# Design review: a minibinder against a tetratricopeptide repeat protein

This site on a tetratricopeptide repeat protein asks a binder to handle two kinds of chemistry at once. Its mostly helical surface offers tyrosine and tryptophan rings to pack against, but they lie among aspartates, histidines, amides and arginines, which are costly to shield from water unless they receive polar partners.

The target sequence, possibly one domain of the full protein: MTATELSQSASIDQEPPTGLSETARTLWFARAGRWDEAHDLCQDLPDPDGAWIHAWLHREEGDLGNAAYWYDRARKPTPSRGKDLADEWLEIAETLL

The starting minibinder, 75 residues long: MFSGLRREELLRALAETKAIIFRVFAEFERAKAAAGTSQDPEARALREEVKAYNRIRREILRELGADSADYPVPG

Here is the predicted structure of the unmutated complex.
């Protein structure tokens, strides 16, 4: 399943498709706005991959201090405040899947 | 000045809360590593503590009008 297909599924389906990797499933919940599910799942993803998704989640909720901590663990620069969340989600999905 | 005194108290509370977050988060990571999963009951309880202290931290930051980016913490 491509990153674009995953994004489309998260926009219209009520539950993630079966057979997704744990990384893909975490990204699905993040994209679907299911913040608590995504946050819970990313705890068990290995660094640096889990940390990047974790950072994105805190940027989405507006806690830029928490986000900065996780960007550092992901070995990624903290994005500018104007970086589109959906653009970064797609970048994460294309990189990790 | 009353606002000045309140601000100093809030800054002290922020520093204390941040220190607690780092300590509890380190405990969470140890419990997760020992159990092999974040779903372990001890690890879950510690994660809930971190989330609660992060909520307090965010409230303090809001009251101060401070930028959370200047106060990175785990969560």
């Amino acid at each position: 399943m491509t990153a674009t297909e995953l994004s489309q599924s998260a926009s219209i389906d009520q539950e993630p498709p079966t057979g997704l990797s744990e990384t893909a499933r975490t990204l699905w919940f993040a994209r679907a706005g299911r913040w608590d599910e995504a946050h819970d799942l990313c705890q068990d993803l290995p660094d640096p991959d889990g940390a990047w998704i974790h950072a994105w989640l805190h940027r989405e909720e507006g806690d830029l201090g928490n986000a900065a901590y996780w960007y550092d663990r992901a070995r990624k620069p903290t994005p500018s405040r104007g970086k589109d969340l959906a653009d970064e989600w797609l970048e994460i999905a294309e990189t990790l899947l | 000045m009353f606002s000045g005194l309140r601000r100093e108290e809030l800054l002290r509370a922020l520093a204390e809360t941040k220190a607690i977050i780092f300590r509890v988060f380190a405990e969470f990571e140890r419990a997760k590593a020992a159990a092999g999963t974040s779903q372990d009951p001890e690890a879950r309880a510690l994660r809930e503590e971190v989330k609660a202290y992060n909520r307090i931290r965010r409230e303090i930051l809001r009251e101060l009008g401070a930028d959370s980016a200047d106060y990175p913490v785990p969560g």

Every structure and outcome here is computed by structure prediction, and no binding has been measured.

In the starting model, binder helix 1 lays Phe22, Phe25 and Phe28 against target Tyr69, Trp70 and Gln43, respectively. On the same helix, Glu29 pairs with target Arg73, and Lys32 hydrogen bonds to the backbone of target Gln43. The following binder loop reaches target Asp44 through Ser38 and target Asp40 through Gln39.

Binder helix 2 directs Arg47 at target Asp40, Asn54 at target Asn66, and Arg57 and Arg58 at target Asp63. In the binder's C-terminal loop, Asp67 pairs with target Arg81, Ser68 bonds to the target backbone, Pro74 rests on target Tyr69, and the Gly75 backbone bonds to target His39 and Asn66.

## 1. R58L and D67E

With R58L in helix 2 and D67E in the C-terminal loop, the variant ranks about level with the start. Binder Leu58 still lies against target Asp63 but cannot form the arginine's salt bridge, while binder Glu67 preserves the ion pair with target Arg81. Binder Asn54 loses its bond to target Asn66. The salt bridge from position 58 seems dispensable, unless D67E offsets its loss. The starting sequence remains the working design.

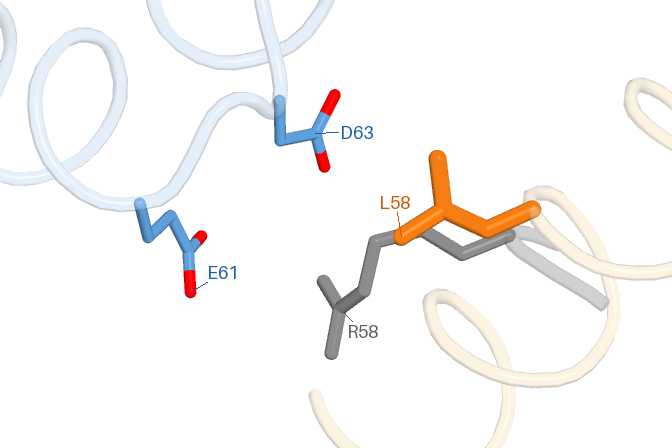
R58L beside target Glu61 and Asp63, with the old side chain in gray, the new one in orange and target residues in blue. Each close-up shows one of several predicted models, with close polar atoms joined by dashes; a bond that most other predictions lack is treated as absent in the text.

## 2. S68E

S68E, in the C-terminal loop, gives a predicted gain. Binder Ser68 hydrogen bonds to the backbone of target Leu64 and Gly65. Glutamate keeps only the main-chain bond to Gly65 and brings its negative charge near target Asp63, which looks unhelpful.

The benefit may arise elsewhere: binder Thr37 now bonds to target Asp44, binder Arg58 reaches the backbone of target Gly62, and binder Asn54 switches from target Asn66 to Asp63. This variant becomes the working design.

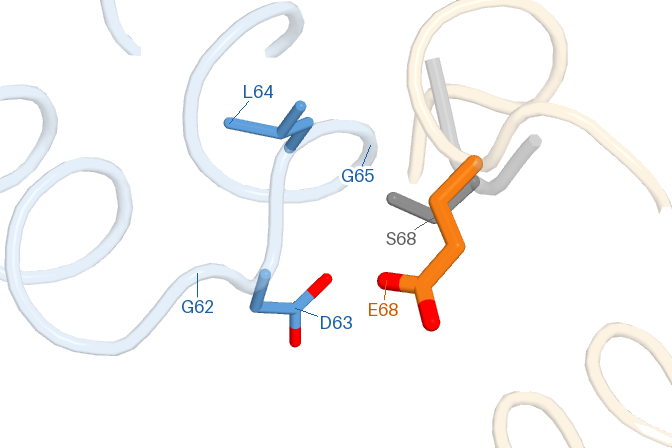
S68E with target Gly62, Asp63, Leu64 and Gly65.

## 3. P74W

P74W, next to the binder's C-terminus, ranks far lower. Proline sits against target Tyr69, whereas tryptophan finds no stable contact. Binder Glu68 and Asn54 lose their bonds to target Gly65 and Asp63, and binder Arg58 moves from target Gly62 to Glu61. Proline's compact ring and restricted backbone probably seat the loop in a way that a bulky indole cannot. Pro74 stays.

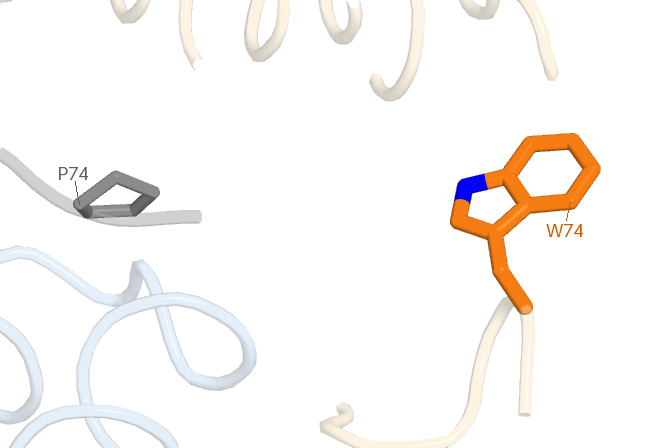
P74W, with the old binder laid onto the new pose and no target residue near enough to draw.

## 4. F28L and Q39R

Pairing F28L in helix 1 with Q39R in the following loop produces a large predicted loss. Binder Phe28 only grazes target Gln43 in the working design, and leucine has no lasting contact. Binder residue 39 trades faint contact with target Asp40 and Asp44 for faint contact with Leu41 and Asp44, forming no salt bridge despite its new charge. Binder Ser38 even gains a bond to the backbone of target Asp40. These small shifts do not explain the loss, and neither mutation is kept.

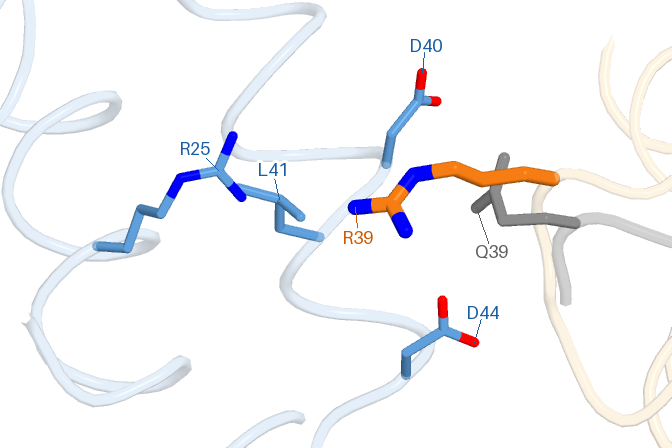
Q39R among target Arg25, Asp40, Leu41 and Asp44.

## 5. F25M and E68D

F25M in helix 1 and E68D in the C-terminal loop are strongly disfavored by the calculation. Binder Met25 still meets target Trp70, though without an aromatic face, and nearby binder Glu29 loses its salt bridge to target Arg73. Binder Asp68 remains close to target Asp63 and bonds to the backbone of target Leu64 in place of Gly65. Poorer ring packing or the shorter acid could be responsible. Both mutations are dropped.

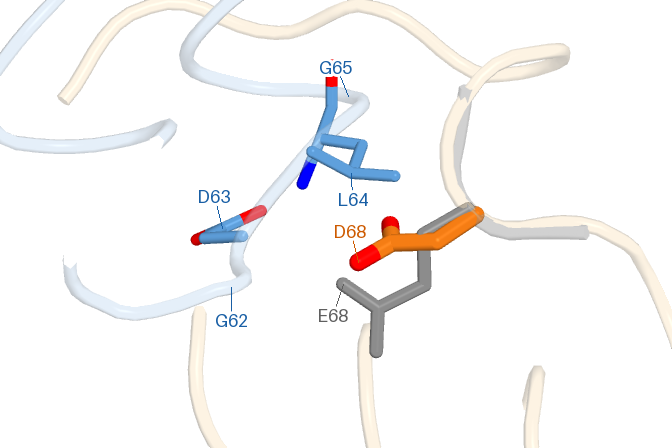
E68D alongside target Gly62, Asp63, Leu64 and Gly65.

## 6. F25Y and G75V

With F25Y in helix 1 and G75V at the C-terminus, predicted affinity falls. Binder Tyr25 retains the packing against target Trp70. Binder Val75 leans on target Asn66, and its backbone bonds to target His54, His58 and Trp70 instead of His39 and Asn66. Meanwhile, binder Thr37 and Glu68 lose their bonds to target Asp44 and Gly65. Those losses may outweigh the new terminal contacts, or the added hydroxyl may fit poorly. The working design is unchanged.

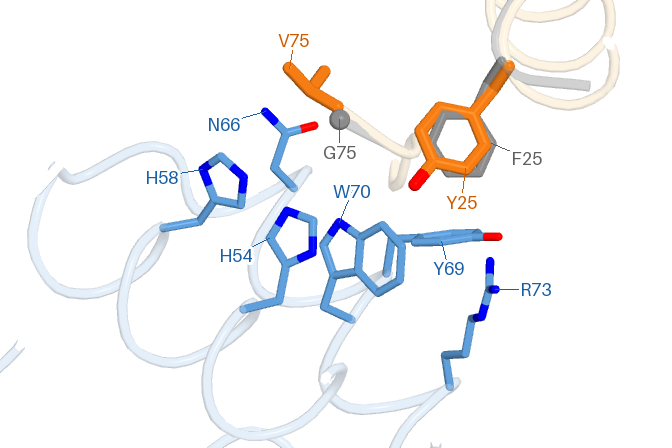
G75V and F25Y with target His54, His58, Asn66, Tyr69, Trp70 and Arg73.

## 7. K32V

K32V, in helix 1, is inferior by the score. Lysine's long side chain donates a hydrogen bond to the backbone of target Gln43, while the short, nonpolar valine merely brushes target Asp44. Binder Thr37 also loses its bond to that aspartate, and a new main-chain bond between binder Val73 and target Gly65 apparently does not compensate. A long, cationic donor seems to suit this acidic patch, and Lys32 is retained.

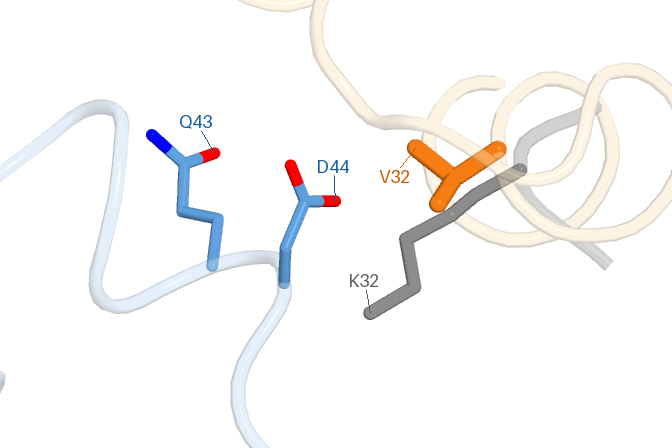
K32V next to target Gln43 and Asp44.

## 8. K32Y and S38W

The variant carrying K32Y in helix 1 and S38W in the adjacent loop ranks much lower. Binder Tyr32 bonds to target Asp44 instead of the Gln43 backbone. Binder Trp38 covers target Asp40 and Asp44 and still hydrogen bonds to the latter, but the bond from its own main chain is gone.

Elsewhere, binder Thr37 releases target Asp44 and binder Gly75 releases target His39, while binder Asn54 and Val73 gain bonds around target Asn66. Covering carboxylates with a large ring may add a desolvation cost to the loss of the lysine. Neither mutation goes forward.

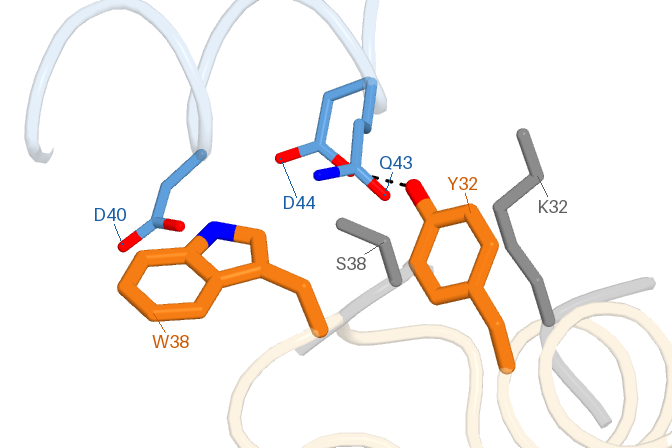
S38W and K32Y with target Asp40, Gln43 and Asp44.

## 9. D67N and V73L

D67N and V73L, both in the C-terminal loop, make predicted affinity fall sharply. Neutral binder Asn67 keeps only a glancing contact with target Arg81, where aspartate forms a salt bridge. Binder Leu73, like valine, skims target Gly65, Asn66 and Tyr69, and binder Glu68 loses its main-chain bond to Gly65. The missing charge is a plausible cause, consistent with glutamate being tolerated in variant 1, although the leucine may contribute. Both are discarded.

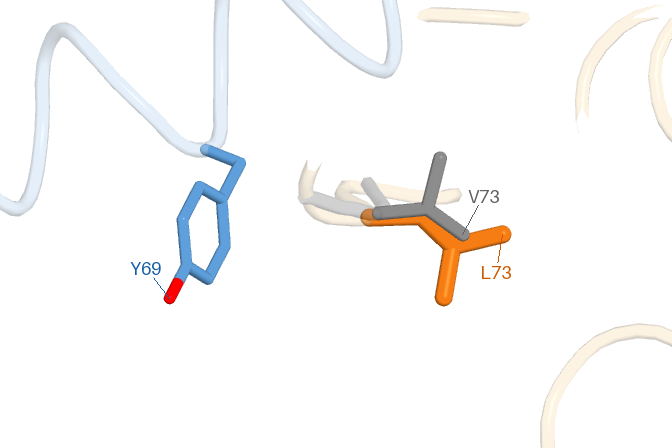
V73L near target Tyr69.

## 10. R47K and N54Q

R47K and N54Q in helix 2 together give a predicted loss. Binder Lys47 bonds to target Gln43 rather than pairing with Asp40, and binder Gln54 gives up the bond to target Asp63 for a light touch on Asn66. Binder Thr37, Arg57 and Arg58 also lose polar links to target Asp44, Asp63 and Gly62, respectively. Both mutations preserve chemical class, which suggests that this network depends on side-chain length and shape. The working design stands.

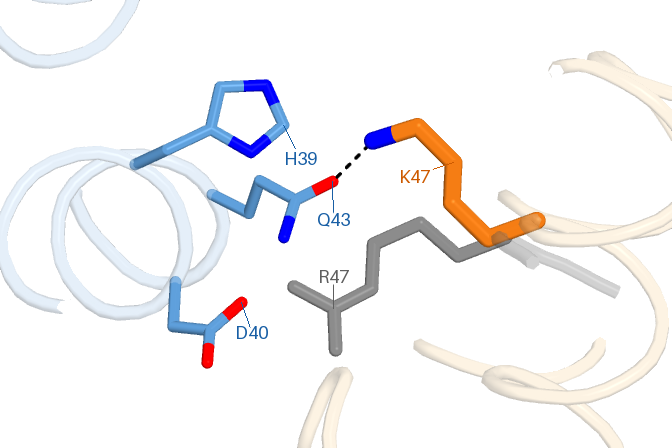
R47K with target His39, Asp40 and Gln43.

## 11. V73I and P74L

V73I and P74L, neighbors in the C-terminal loop, are far inferior by the score. Binder Ile73 makes the same marginal contacts as valine, and Leu74 still lies on target Tyr69. However, binder Pro72 comes off that ring, and binder Asn54 and Arg58 lose their bonds to target Asp63 and Gly62. Together with variant 3, this suggests that Pro74 shapes the loop as well as supplying nonpolar surface, though V73I is not separately tested. The pair is set aside.

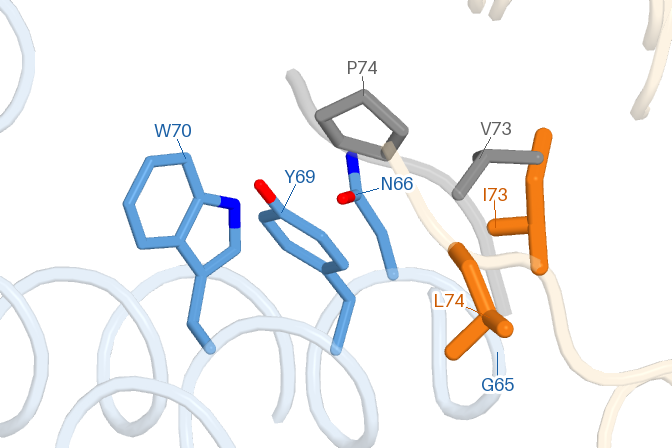
V73I and P74L with target Gly65, Asn66, Tyr69 and Trp70.

## 12. V24I and R47Q

V24I in helix 1 with R47Q in helix 2 is favored by the calculation. Binder residue 24 has no persistent target contact in either form, and binder Gln47 exchanges the salt bridge to target Asp40 for slight contact with His39 and Gln43. The main-chain bond to target Gly65 passes from binder Glu68 to Val73. The contacts offer no clear explanation, although isoleucine might improve packing within the binder. Both mutations enter the working design.

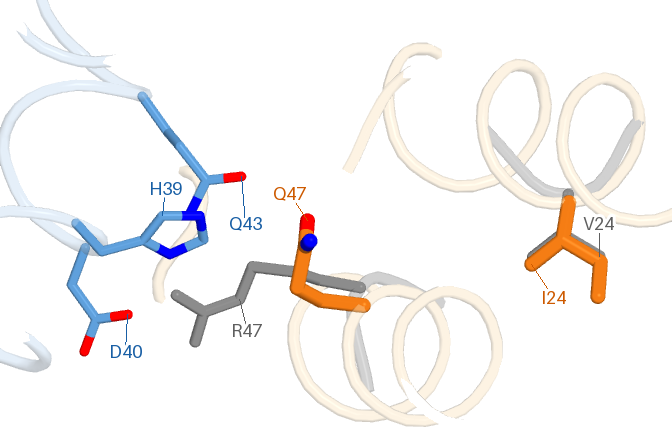
R47Q and V24I, shown with target His39, Asp40 and Gln43.

## 13. R58N and A69H

Combining R58N in helix 2 with A69H in the C-terminal loop brings a large predicted loss. Binder Arg58 lies along target Asp63 and bonds to the Gly62 backbone, whereas asparagine scarcely reaches Asp63. Binder Asn54 and Arg57 lose their links to that aspartate, and binder Val73 its bond to target Gly65. Binder His69 adds only a faint contact with target Thr78.

Since leucine is tolerated at position 58 in variant 1, lost packing may matter more than lost charge. The histidine's bulk could also disturb the loop. Neither mutation is adopted.

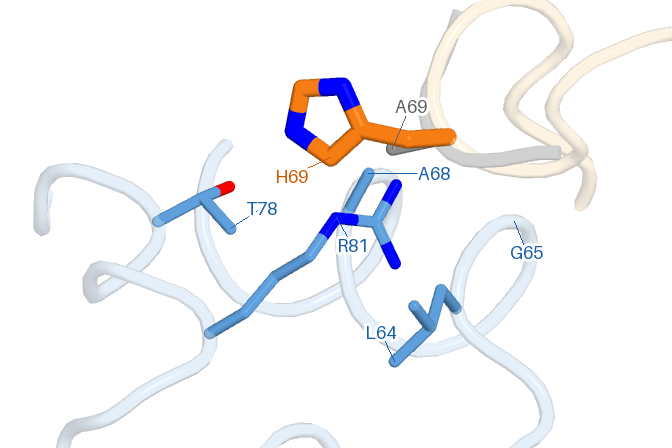
A69H among target Leu64, Gly65, Ala68, Thr78 and Arg81.

## 14. F28Y and G75N

With F28Y in helix 1 and G75N at the C-terminus, predicted affinity rises. Binder Tyr28 hydrogen bonds to target Gln43, where phenylalanine only packs. The backbone of binder Asn75 keeps its bonds to target His54 and His58 and exchanges His39 and Asn66 for Trp70. The new residue also nestles against target His58 and Asn66, with a side-chain bond to the latter.

Binder Asn54 and Val73 redirect their bonds to target Asn66 as well, while binder Arg58 releases target Gly62. Each mutation supplies a partner for a target amide, so either could account for the gain. Both are carried forward.

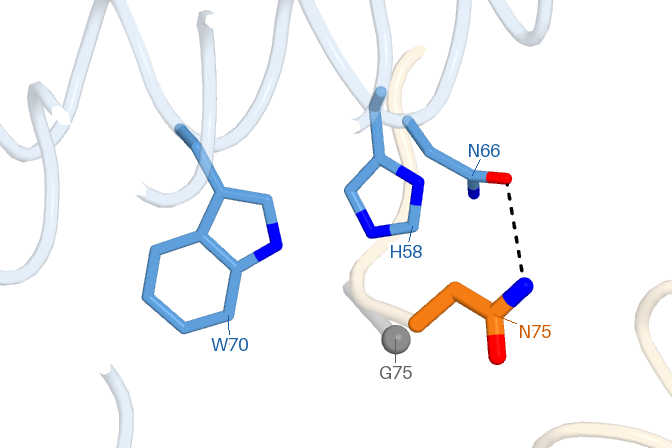
G75N with target His58, Asn66 and Trp70.

## 15. A15R and N75G

A15R in helix 1, together with the reversion N75G, ranks lower. Binder residue 15 makes no sustained target contact as alanine or arginine. Binder Gly75 maintains backbone hydrogen bonds but lacks the side-chain contacts with target His58 and Asn66, and binder Asn54 and Val73 return from target Asn66 to Asp63 and Gly65. This supports a role for the asparagine side chain, although A15R may carry its own cost. The working design keeps Ala15 and Asn75.

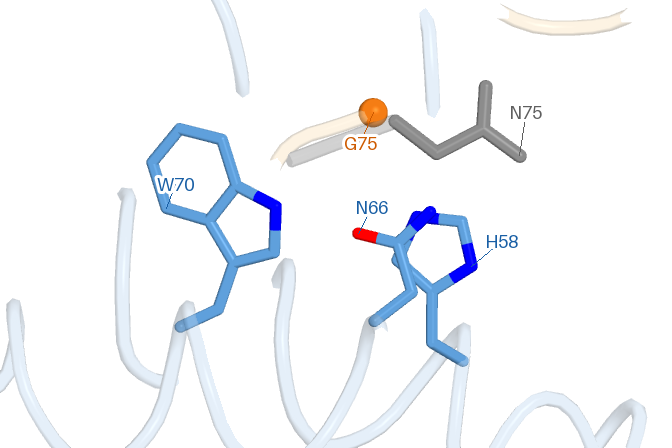
N75G beside target His58, Asn66 and Trp70.

## 16. A15R and V50L

A15R in helix 1 and V50L in helix 2 are heavily disfavored by the calculation. Neither position holds a target contact before or after. Even so, binder Asn54 shifts from target Asn66 to Asp63, binder Val73 loses its bond to Asn66, and binder Asn75 no longer rests on target His58. An indirect change in helix packing is possible, but the contacts do not establish a cause. Neither mutation is kept.

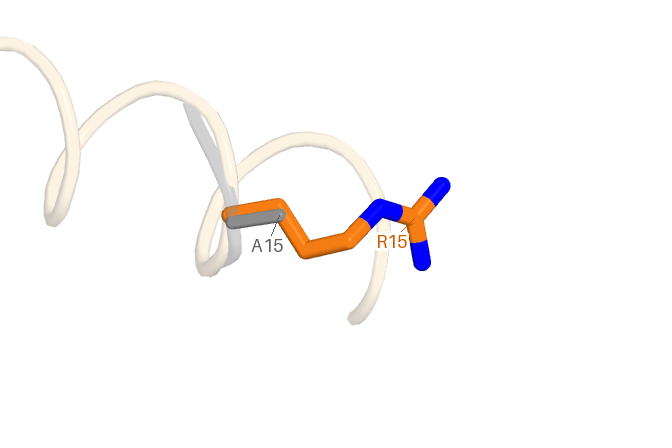
A15R, with no target residue close enough to be drawn.

## The resulting design

The best design overall is variant 14, which carries V24I, F28Y, R47Q, S68E and G75N. It ranks far higher than the start, and its interface is predicted with confidence.

Its sequence: MFSGLRREELLRALAETKAIIFRIFAEYERAKAAAGTSQDPEARALQEEVKAYNRIRREILRELGADEADYPVPN

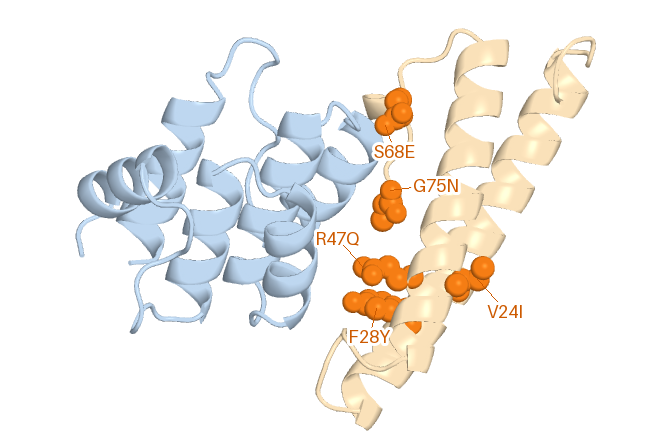
The whole final complex, with the target in pale blue, the binder in pale orange and side chains that differ from the start as orange spheres.

## What this target wants from a binder

On binder helix 1, the predictions favor Phe22 and Phe25 against target Tyr69 and Trp70, an acid at position 29 facing target Arg73, and hydrogen-bonding Tyr28 and Lys32 at target Gln43. Small, polar Ser38 suits target Asp44. On binder helix 2, they favor Asn54 near target Asn66 and a side chain at position 58 that can pack along target Asp63. Neutral Gln47 serves without a salt bridge, at least alongside Ile24.

In the binder's C-terminal loop, the preferred arrangement has an acid at position 67 for target Arg81, glutamate at 68, Pro72 and Pro74 on target Tyr69, and Asn75 engaging target His54, His58, Asn66 and Trp70.

The clearest predicted liabilities are P74W and K32V, each tested alone. Paired mutations also argue, less directly, against neutralizing binder position 67, replacing Phe25, or adding bulk at positions 38 and 69. Positions away from the interface deserve care too, since mutations there can bring a large predicted loss.